Edits to a nanobody against an MmcQ/YjbR family DNA-binding protein

Target, an MmcQ/YjbR family DNA-binding protein from Alphaproteobacteria: MNRHLLHQICAPLPGAEVSDPWGGHDAWKVGGKMFASVGARDLGVAVKTADADFARMMIEAGDAERAPYFHASWILLRWSAPETLIRDRVVISYDLIRSKLTKKVPAGMAERAP

Starting nanobody, numbered sequentially along the chain: QVQLVESGGGLVQAGGSLRLSCAASGYTFDDYSTGWFRQAPGKEREGVAAMTGKTGYTLYADSVKGRFTISRDKGKNTVYLQMDSLKPEDTATYYCAAINPRRDPSGKWHWGQGTQVTVSS

This is the structural model for those sequences.
Amino acid sequence: MNRHLLHQICAPLPGAEVSDPWGGHDAWKVGGKMFASVGARDLGVAVKTADADFARMMIEAGDAERAPYFHASWILLRWSAPETLIRDRVVISYDLIRSKLTKKVPAGMAERAP
Amino acid sequence: QVQLVESGGGLVQAGGSLRLSCAASGYTFDDYSTGWFRQAPGKEREGVAAMTGKTGYTLYADSVKGRFTISRDKGKNTVYLQMDSLKPEDTATYYCAAINPRRDPSGKWHWGQGTQVTVSS
Repeated sequence: MNRHLLHQICAPLPGAEVSDPWGGHDAWKVGGKMFASVGARDLGVAVKTADADFARMMIEAGDAERAPYFHASWILLRWSAPETLIRDRVVISYDLIRSKLTKKVPAGMAERAP
Repeated sequence: QVQLVESGGGLVQAGGSLRLSCAASGYTFDDYSTGWFRQAPGKEREGVAAMTGKTGYTLYADSVKGRFTISRDKGKNTVYLQMDSLKPEDTATYYCAAINPRRDPSGKWHWGQGTQVTVSS
């Protein structure tokens, strides 16, 4: 598993765009805000979780690591992590980041009633 | 509105078992995270077990691995925590929590009121 998996997951997401695809880093963004990042060594993907408590739980469970250079709510998932976990967490990160964009985002996401 | 209601707590002897239930209303379990957290008096709240994503991938704190099992029943919109081989240090208020950024754009956890679990010698 590697950055090509991340592209498969992210490319179909509405409004998702990647930056710096040749510079050795992939930064996937929605509405200009990052939701997934992979560095030049392609060791794994950094993603946002709901908060620092949940991130800590995932790290203590052994399925994630602290994402260096990110806030404590972010985790690093090595490509050795289960693919189902990686897929799920990338999509959840996308939804979390998209949910915090302006209230006039495309229908069906951030503006839906709970 | 989202409402989570825990049940199944109580007093149990060490080595015993309990099964907690969390019923949701105003919230439909789907592709997002749900789980159990606990807080003992004088301690910070800690994660115990969670199910995340469409496949229901499970996570456990090291302190409960092999003893606790999280599961869900989408038809009943309910999450369970089976707690076996209980120890006095498992004594805490147990909270069910869930997140759904599509239904709540704040992206914050929704919490139940908690259910008390007390494990005695």

All structures and binding effects described here were predicted by computer rather than measured.

1. The first candidate carried T52N, Y57I and L59I in CDR2, and the predicted verdict was a loss against the starting design, which remained the incumbent. The binder's Thr52 and Tyr57 had hydrogen-bonded to target Arg89 and Asp63, respectively, while its Leu59 lay against target Phe54, Met58 and Asp63. Isoleucine cannot supply tyrosine's hydroxyl, but no reliable pose emerged to show which edit mattered.

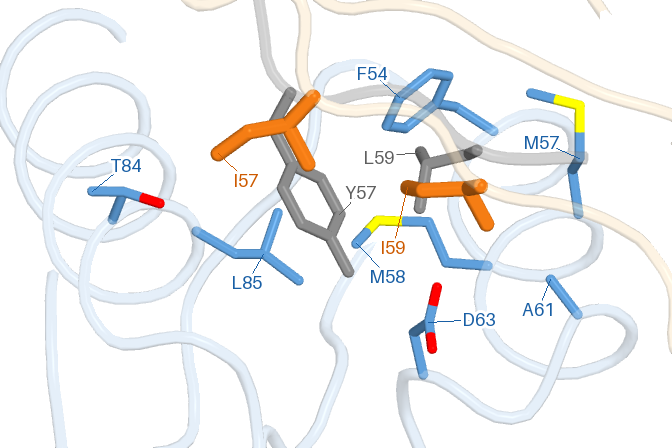
L59I and Y57I near target Phe54, Met58, Asp63 and Leu85, with old side chains in gray, new ones in orange and target residues in blue. The close-ups each come from a single predicted structure, whose polar contacts are dashed; the text goes by what most predictions agree on, which may be fewer bonds.

2. With S33E in CDR1, K54R in CDR2 and D104S in CDR3, the binder was predicted to bind far more tightly, and this candidate became the incumbent. The binder's Glu33 replaced serine's hydrogen bond to target Arg89 with a salt bridge and also touched target Phe54. Its Ser104 settled against target Lys100, where aspartate had made no steady contact, while its Arg54 found no lasting partner. The pose shifted, taking binder Tyr32 away from target Ile92 and Asp95. The new charge pair was a plausible contributor, although the edits were not separated.

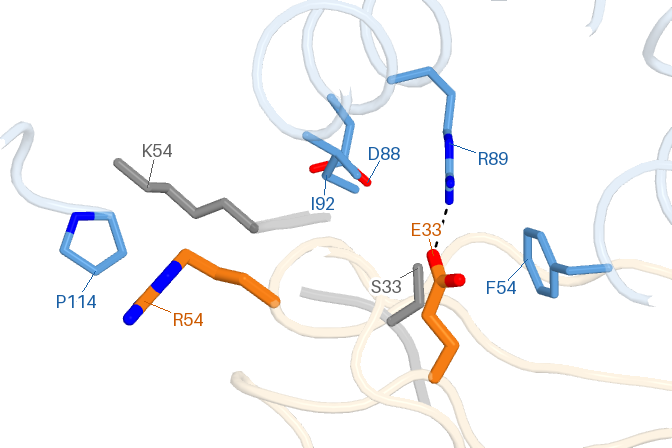
S33E and K54R with target Phe54, Asp88, Arg89 and Ile92.

3. Predicted binding after E33S, Y57L and P101V was far worse than that of the incumbent, and the complex could not be modelled with confidence. The edits removed the carboxylate that paired with target Arg89 and the hydroxyl that bonded to target Asp63, and altered a CDR3 residue resting on target Ile92. Losing two polar anchors together may have been too much.

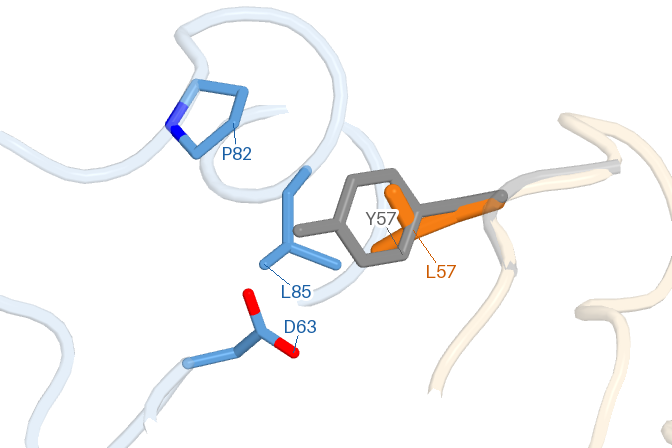
Y57L laid onto the earlier design's pose, beside target Asp63, Pro82 and Leu85.

4. For R54I and R102L, the computed verdict was a loss. The binder's Arg102, in CDR3, had formed a salt bridge with target Asp95 and touched target Ile92, despite lying near the positive target Arg112. Leucine removed that repulsion but retained only packing on Asp95. Binder Ile54 made a backbone hydrogen bond to target Asp88, and the shifted pose separated binder Ser104 from target Lys100. The salt bridge may have been worth more than the repulsion cost.

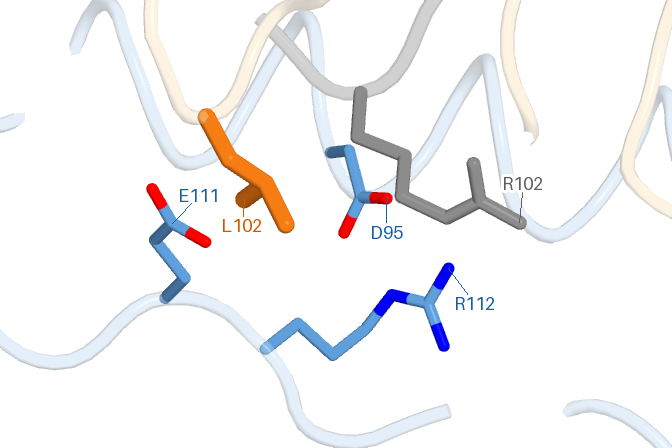
R102L beside target Asp95, Glu111 and Arg112, with the old binder laid onto the new pose.

5. With T55I, the binder was expected to bind more tightly, and the edit was carried forward. Threonine at this CDR2 position had rested on target Asp88, and isoleucine kept that contact while also reaching target Leu85. Exchanging a hydroxyl for a longer hydrocarbon branch probably covered more of this helix's nonpolar surface.

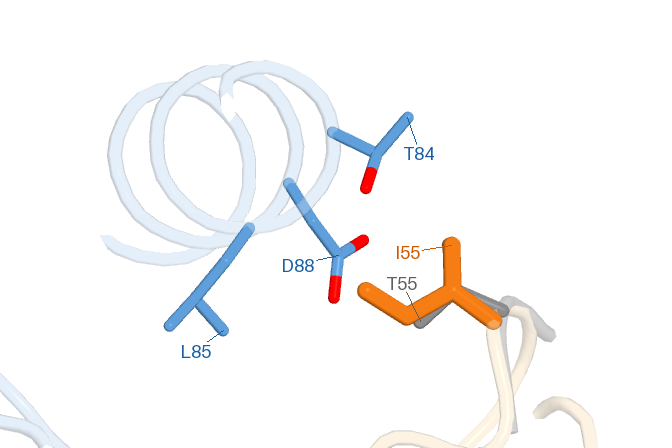
T55I with target Thr84, Leu85 and Asp88.

6. Modelled binding after E33L was far worse than that of the incumbent, with no dependable pose. The binder's Glu33 had both touched target Phe54 and paired with target Arg89. Leucine could in principle pack against an aromatic ring, but it offers nothing to a positive charge. This single edit suggested that the carboxylate was central to the interface.

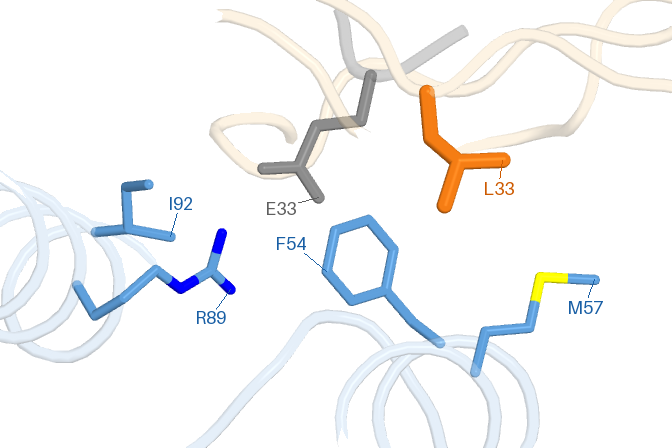
E33L with target Phe54, Met57, Arg89 and Ile92.

7. The predicted verdict on R103W was neutral, so the incumbent stayed. The binder's Arg103, in CDR3, had only grazed target Leu96 and Ser99, whereas tryptophan packed against Ser99. A large ring against a small polar residue apparently added little, suggesting a tolerant position at the edge of the interface.

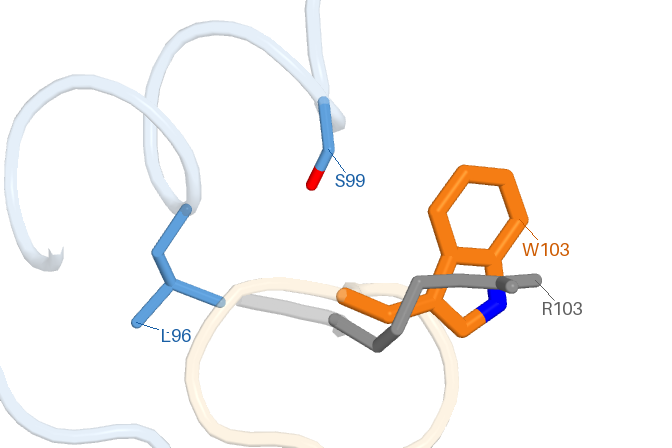
R103W with target Leu96 and Ser99.

8. With L59R, R102M and R103M, the binder was predicted to bind far less tightly, and its placement became uncertain. L59R put a charge where leucine had met the nonpolar target Phe54 and Met58, although target Asp63 was also close. R102M removed the charge that paired with target Asp95. Either seemed a likelier cause than the edit at the lightly engaged binder position 103.

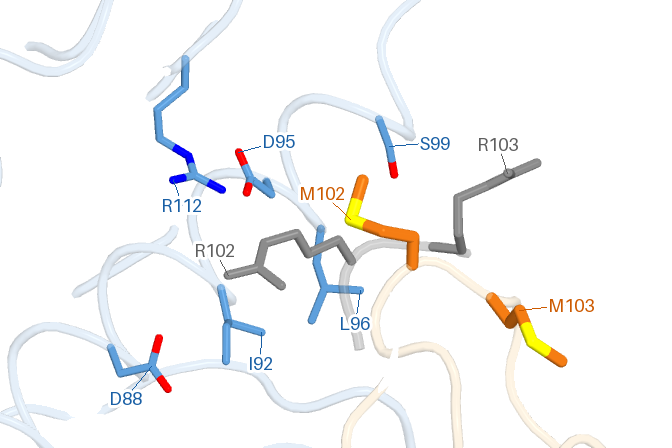
R102M and R103M with target Ile92, Asp95, Ser99 and Arg112.

9. Computed binding after T58W, L59F and P101F was worse than that of the incumbent. The binder's Trp58 made no steady contact, where threonine had brushed target Asp63. Its Phe59 kept target Phe54 and Met58 and reached Met57 and Ala61, but left Asp63. Its Phe101 lay on target Ile92 as proline had, while its Arg102 lost packing on Ile92 and Asp95. The added bulk may have disturbed neighboring contacts.

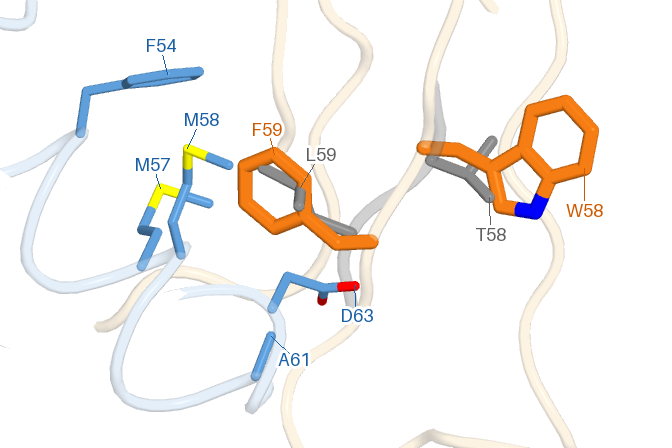
L59F and T58W with target Phe54, Met57, Met58, Ala61 and Asp63.

10. For P101V and G107S, both in CDR3, the predicted verdict was a gain, and this candidate became the incumbent. The binder's Val101 preserved the contact with target Ile92, although its Arg102 no longer touched that residue. Its Ser107 packed on target Ala50, which glycine had scarcely reached. A snugger fit or a change in loop flexibility could have helped, but neither edit could be credited alone. Valine itself was evidently tolerated, despite its presence in candidate 3.

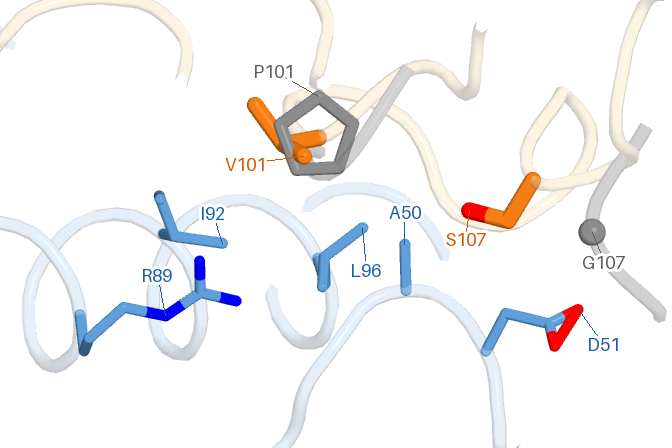
P101V and G107S with target Ala50, Asp51, Ile92 and Leu96.

11. With R54Y, R102K and R103Y, the binder was expected to bind less tightly. In the incumbent, binder Arg54 had by now formed a salt bridge with target Asp88. Tyrosine exchanged this for a backbone hydrogen bond to Asp88, packing on target Val91 and Ile92, and a hydrogen bond to target Asp95. Binder Lys102 lost the salt bridge to Asp95 yet stayed near target Arg112, while binder Tyr103 touched target Ser99 as arginine now did. The two lost charge pairs probably outweighed the new contacts.

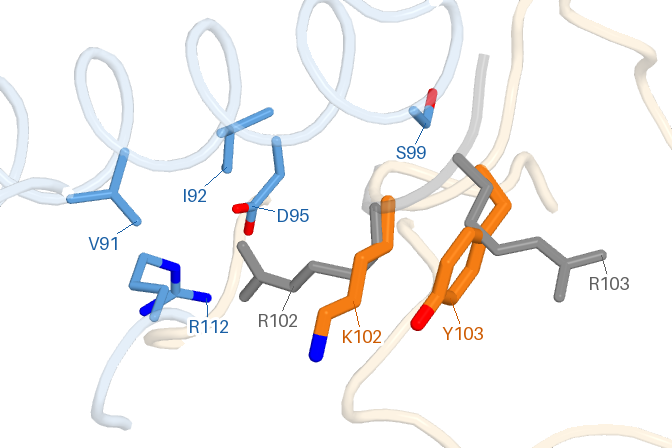
R102K and R103Y with target Ile92, Asp95, Ser99 and Arg112.

12. Predicted binding after I55V, R102L and R103K was far worse than that of the incumbent. The binder's Val55 lost contact with target Leu85, and its Lys103 hardly reached target Ser99. Its Leu102 gained a backbone hydrogen bond to Ser99 but could not form a salt bridge with target Asp95. Binder Arg54 switched from target Asp88 to Asp95, approaching the like charge of target Arg112. The damage seemed to be spread over both CDR2 and CDR3.

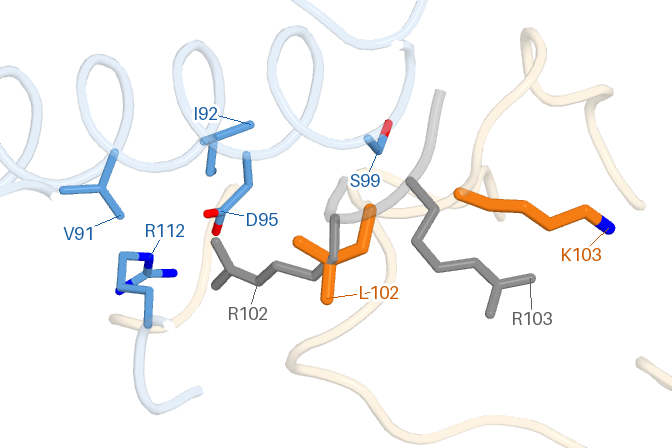
R102L and R103K with target Ile92, Asp95, Ser99 and Arg112.

13. For Y57M, R102H and S107L, the computed verdict was a large loss. The binder's Met57 retained packing on target Asp63 and Leu85 but lacked tyrosine's hydrogen bond. Its His102 touched target Ile92 and hydrogen-bonded to target Asp95 and Arg112 in place of the salt bridge. Its Leu107 met target Lys100, whereas serine had met Ala50. Binder Arg54 also lost its pairing with target Asp88, leaving several possible causes.

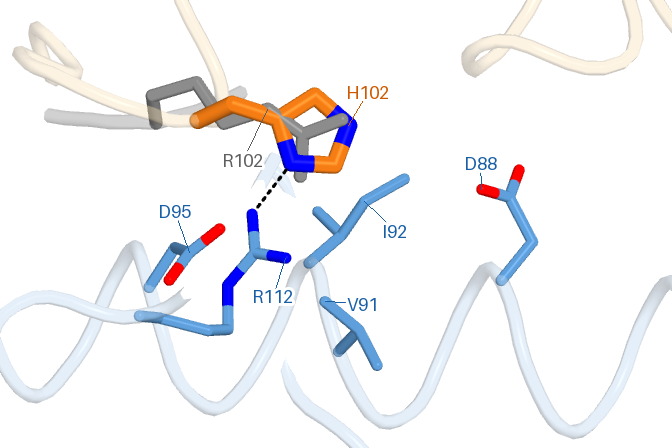
R102H with target Asp88, Ile92, Asp95 and Arg112.

14. With R54Y alone, the binder was predicted to bind less tightly. Tyrosine again lay on target Val91 and Ile92, hydrogen-bonded to target Asp95 and made a backbone hydrogen bond to target Asp88, but the salt bridge to Asp88 was gone. A positive charge thus appeared to suit this acidic stretch of helix better than a neutral ring with broader contacts.

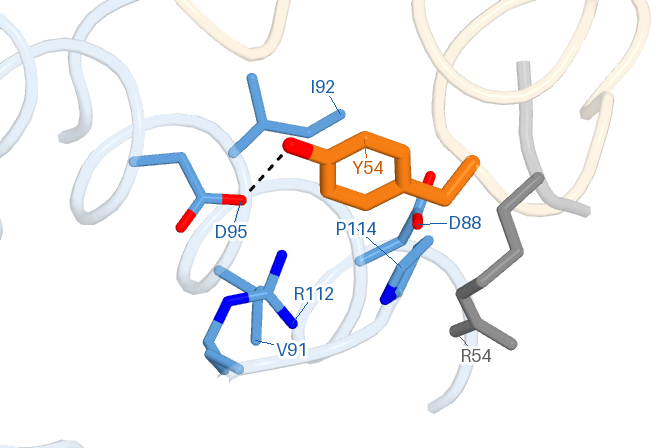
R54Y with target Asp88, Val91, Ile92 and Asp95.

15. Modelled binding after I55V was worse than that of the incumbent. Valine, one carbon shorter, still touched target Asp88 but no longer reached target Leu85. Binder Arg54 also lost its salt bridge to Asp88 and came close to target Arg112. Since threonine and valine are similar in size and both fared worse than isoleucine, reach probably mattered as well as nonpolar character.

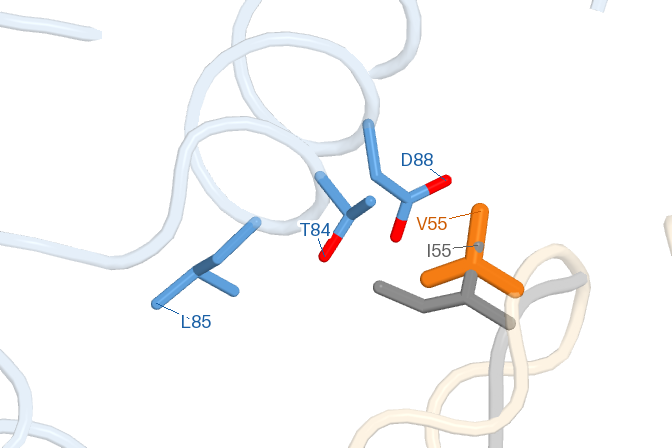
I55V with target Thr84, Leu85 and Asp88.

16. The predicted verdict on W109F was a loss. The binder's Trp109, in CDR3, had packed on target Asp51 and Phe54 and donated a hydrogen bond to Asp51. Phenylalanine kept the packing and added target Asp53, but it has no ring nitrogen to supply that bond. Binder Leu59 also left target Phe54, and the salt bridge from binder Arg54 to target Asp88 gave way to a backbone hydrogen bond, so the cost may not have been purely local.

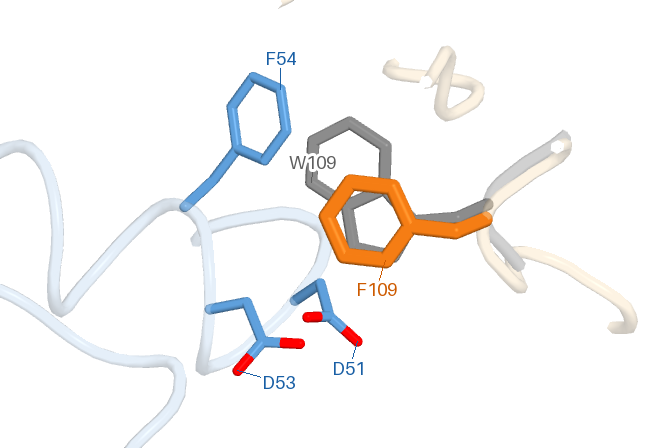
W109F with target Asp51, Asp53 and Phe54.

17. With T52N, Y57I and W109K, the binder was expected to bind less tightly. Its Asn52 hydrogen-bonded to target Asp88, which threonine had only skimmed, and its Lys109 formed salt bridges with target Asp51 and Asp53. However, binder Ile57 lay on target Leu85 and Asp88 without tyrosine's bond to Asp63, and binder Leu59 lost contact with target Phe54 and Asp63. The new charge pairs apparently did not offset the loosened CDR2 contacts or the missing indole ring.

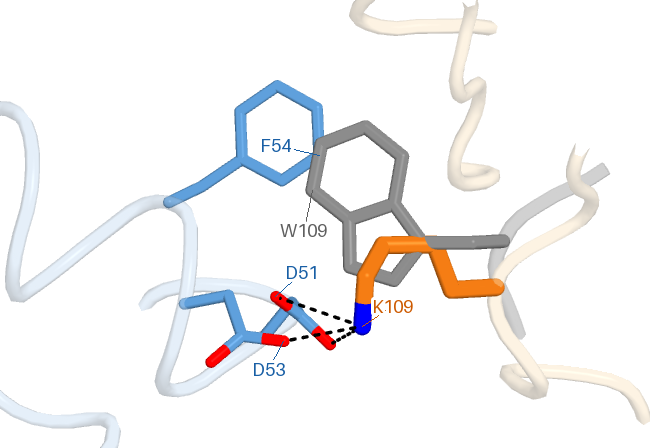
W109K with target Asp51, Asp53 and Phe54.

18. Predicted binding after Y57E, R102I and R103L was far worse than that of the incumbent, and no credible pose was obtained. Y57E put a negative charge where tyrosine had bonded to the negative target Asp63. R102I removed the salt bridge to target Asp95, and R103L changed the residue resting on target Ser99. Repulsion combined with a lost charge pair was a plausible, though unresolved, explanation.

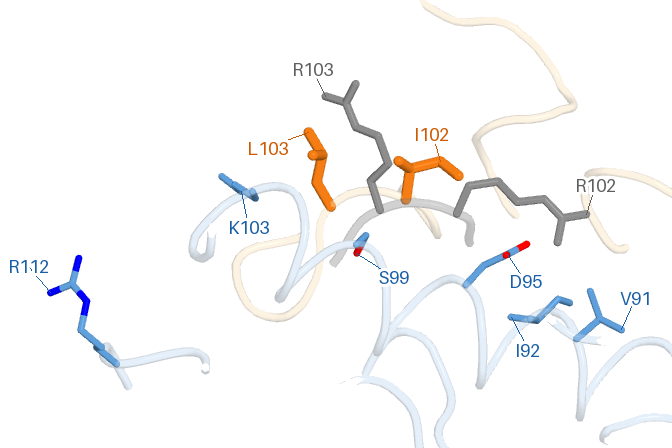
R102I and R103L with target Ile92, Asp95, Ser99 and Arg112.

The best design overall was candidate 10, which carried S33E, K54R, T55I, P101V, D104S and G107S. Its interface was modelled with confidence, and its predicted binding was far better than that of the starting nanobody.

Final sequence: QVQLVESGGGLVQAGGSLRLSCAASGYTFDDYETGWFRQAPGKEREGVAAMTGRIGYTLYADSVKGRFTISRDKGKNTVYLQMDSLKPEDTATYYCAAINVRRSPSSKWHWGQGTQVTVSS

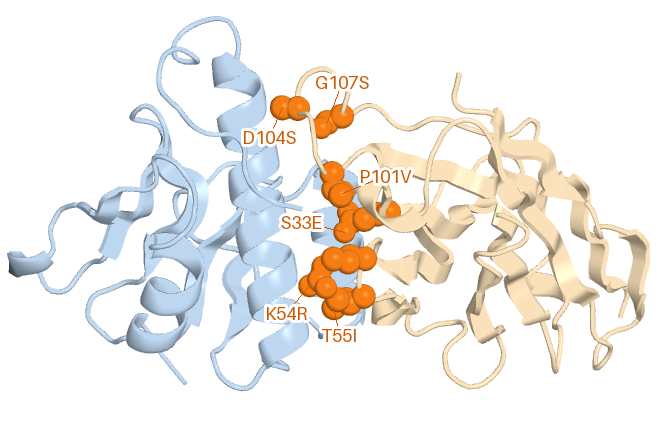
The final complex, with the target in pale blue, the binder in pale orange and side chains that differ from the start as orange spheres.

Taken together, the predictions favored complementary charges along the target helix bearing Asp88, Arg89 and Asp95, flanked by well-fitted nonpolar contacts. Single edits supported glutamate at binder position 33 for target Arg89, arginine at 54 for target Asp88, isoleucine at 55 to reach target Leu85, and tryptophan at 109 to bond with target Asp51 while covering Phe54.

Evidence from combined edits was less certain. It favored binder Tyr57 as a hydrogen-bond donor to target Asp63, Leu59 on target Phe54 and Met58, and Arg102 paired with target Asp95 despite the nearby Arg112. Compact side chains suited CDR3, with binder Val101, Ser104 and Ser107 meeting target Ile92, Lys100 and Ala50, respectively, while position 103 tolerated a large ring. The predictions argued against removing these charges and hydrogen-bond donors, shortening binder Ile55, placing an acid beside target Asp63, or adding bulk merely to make more contacts.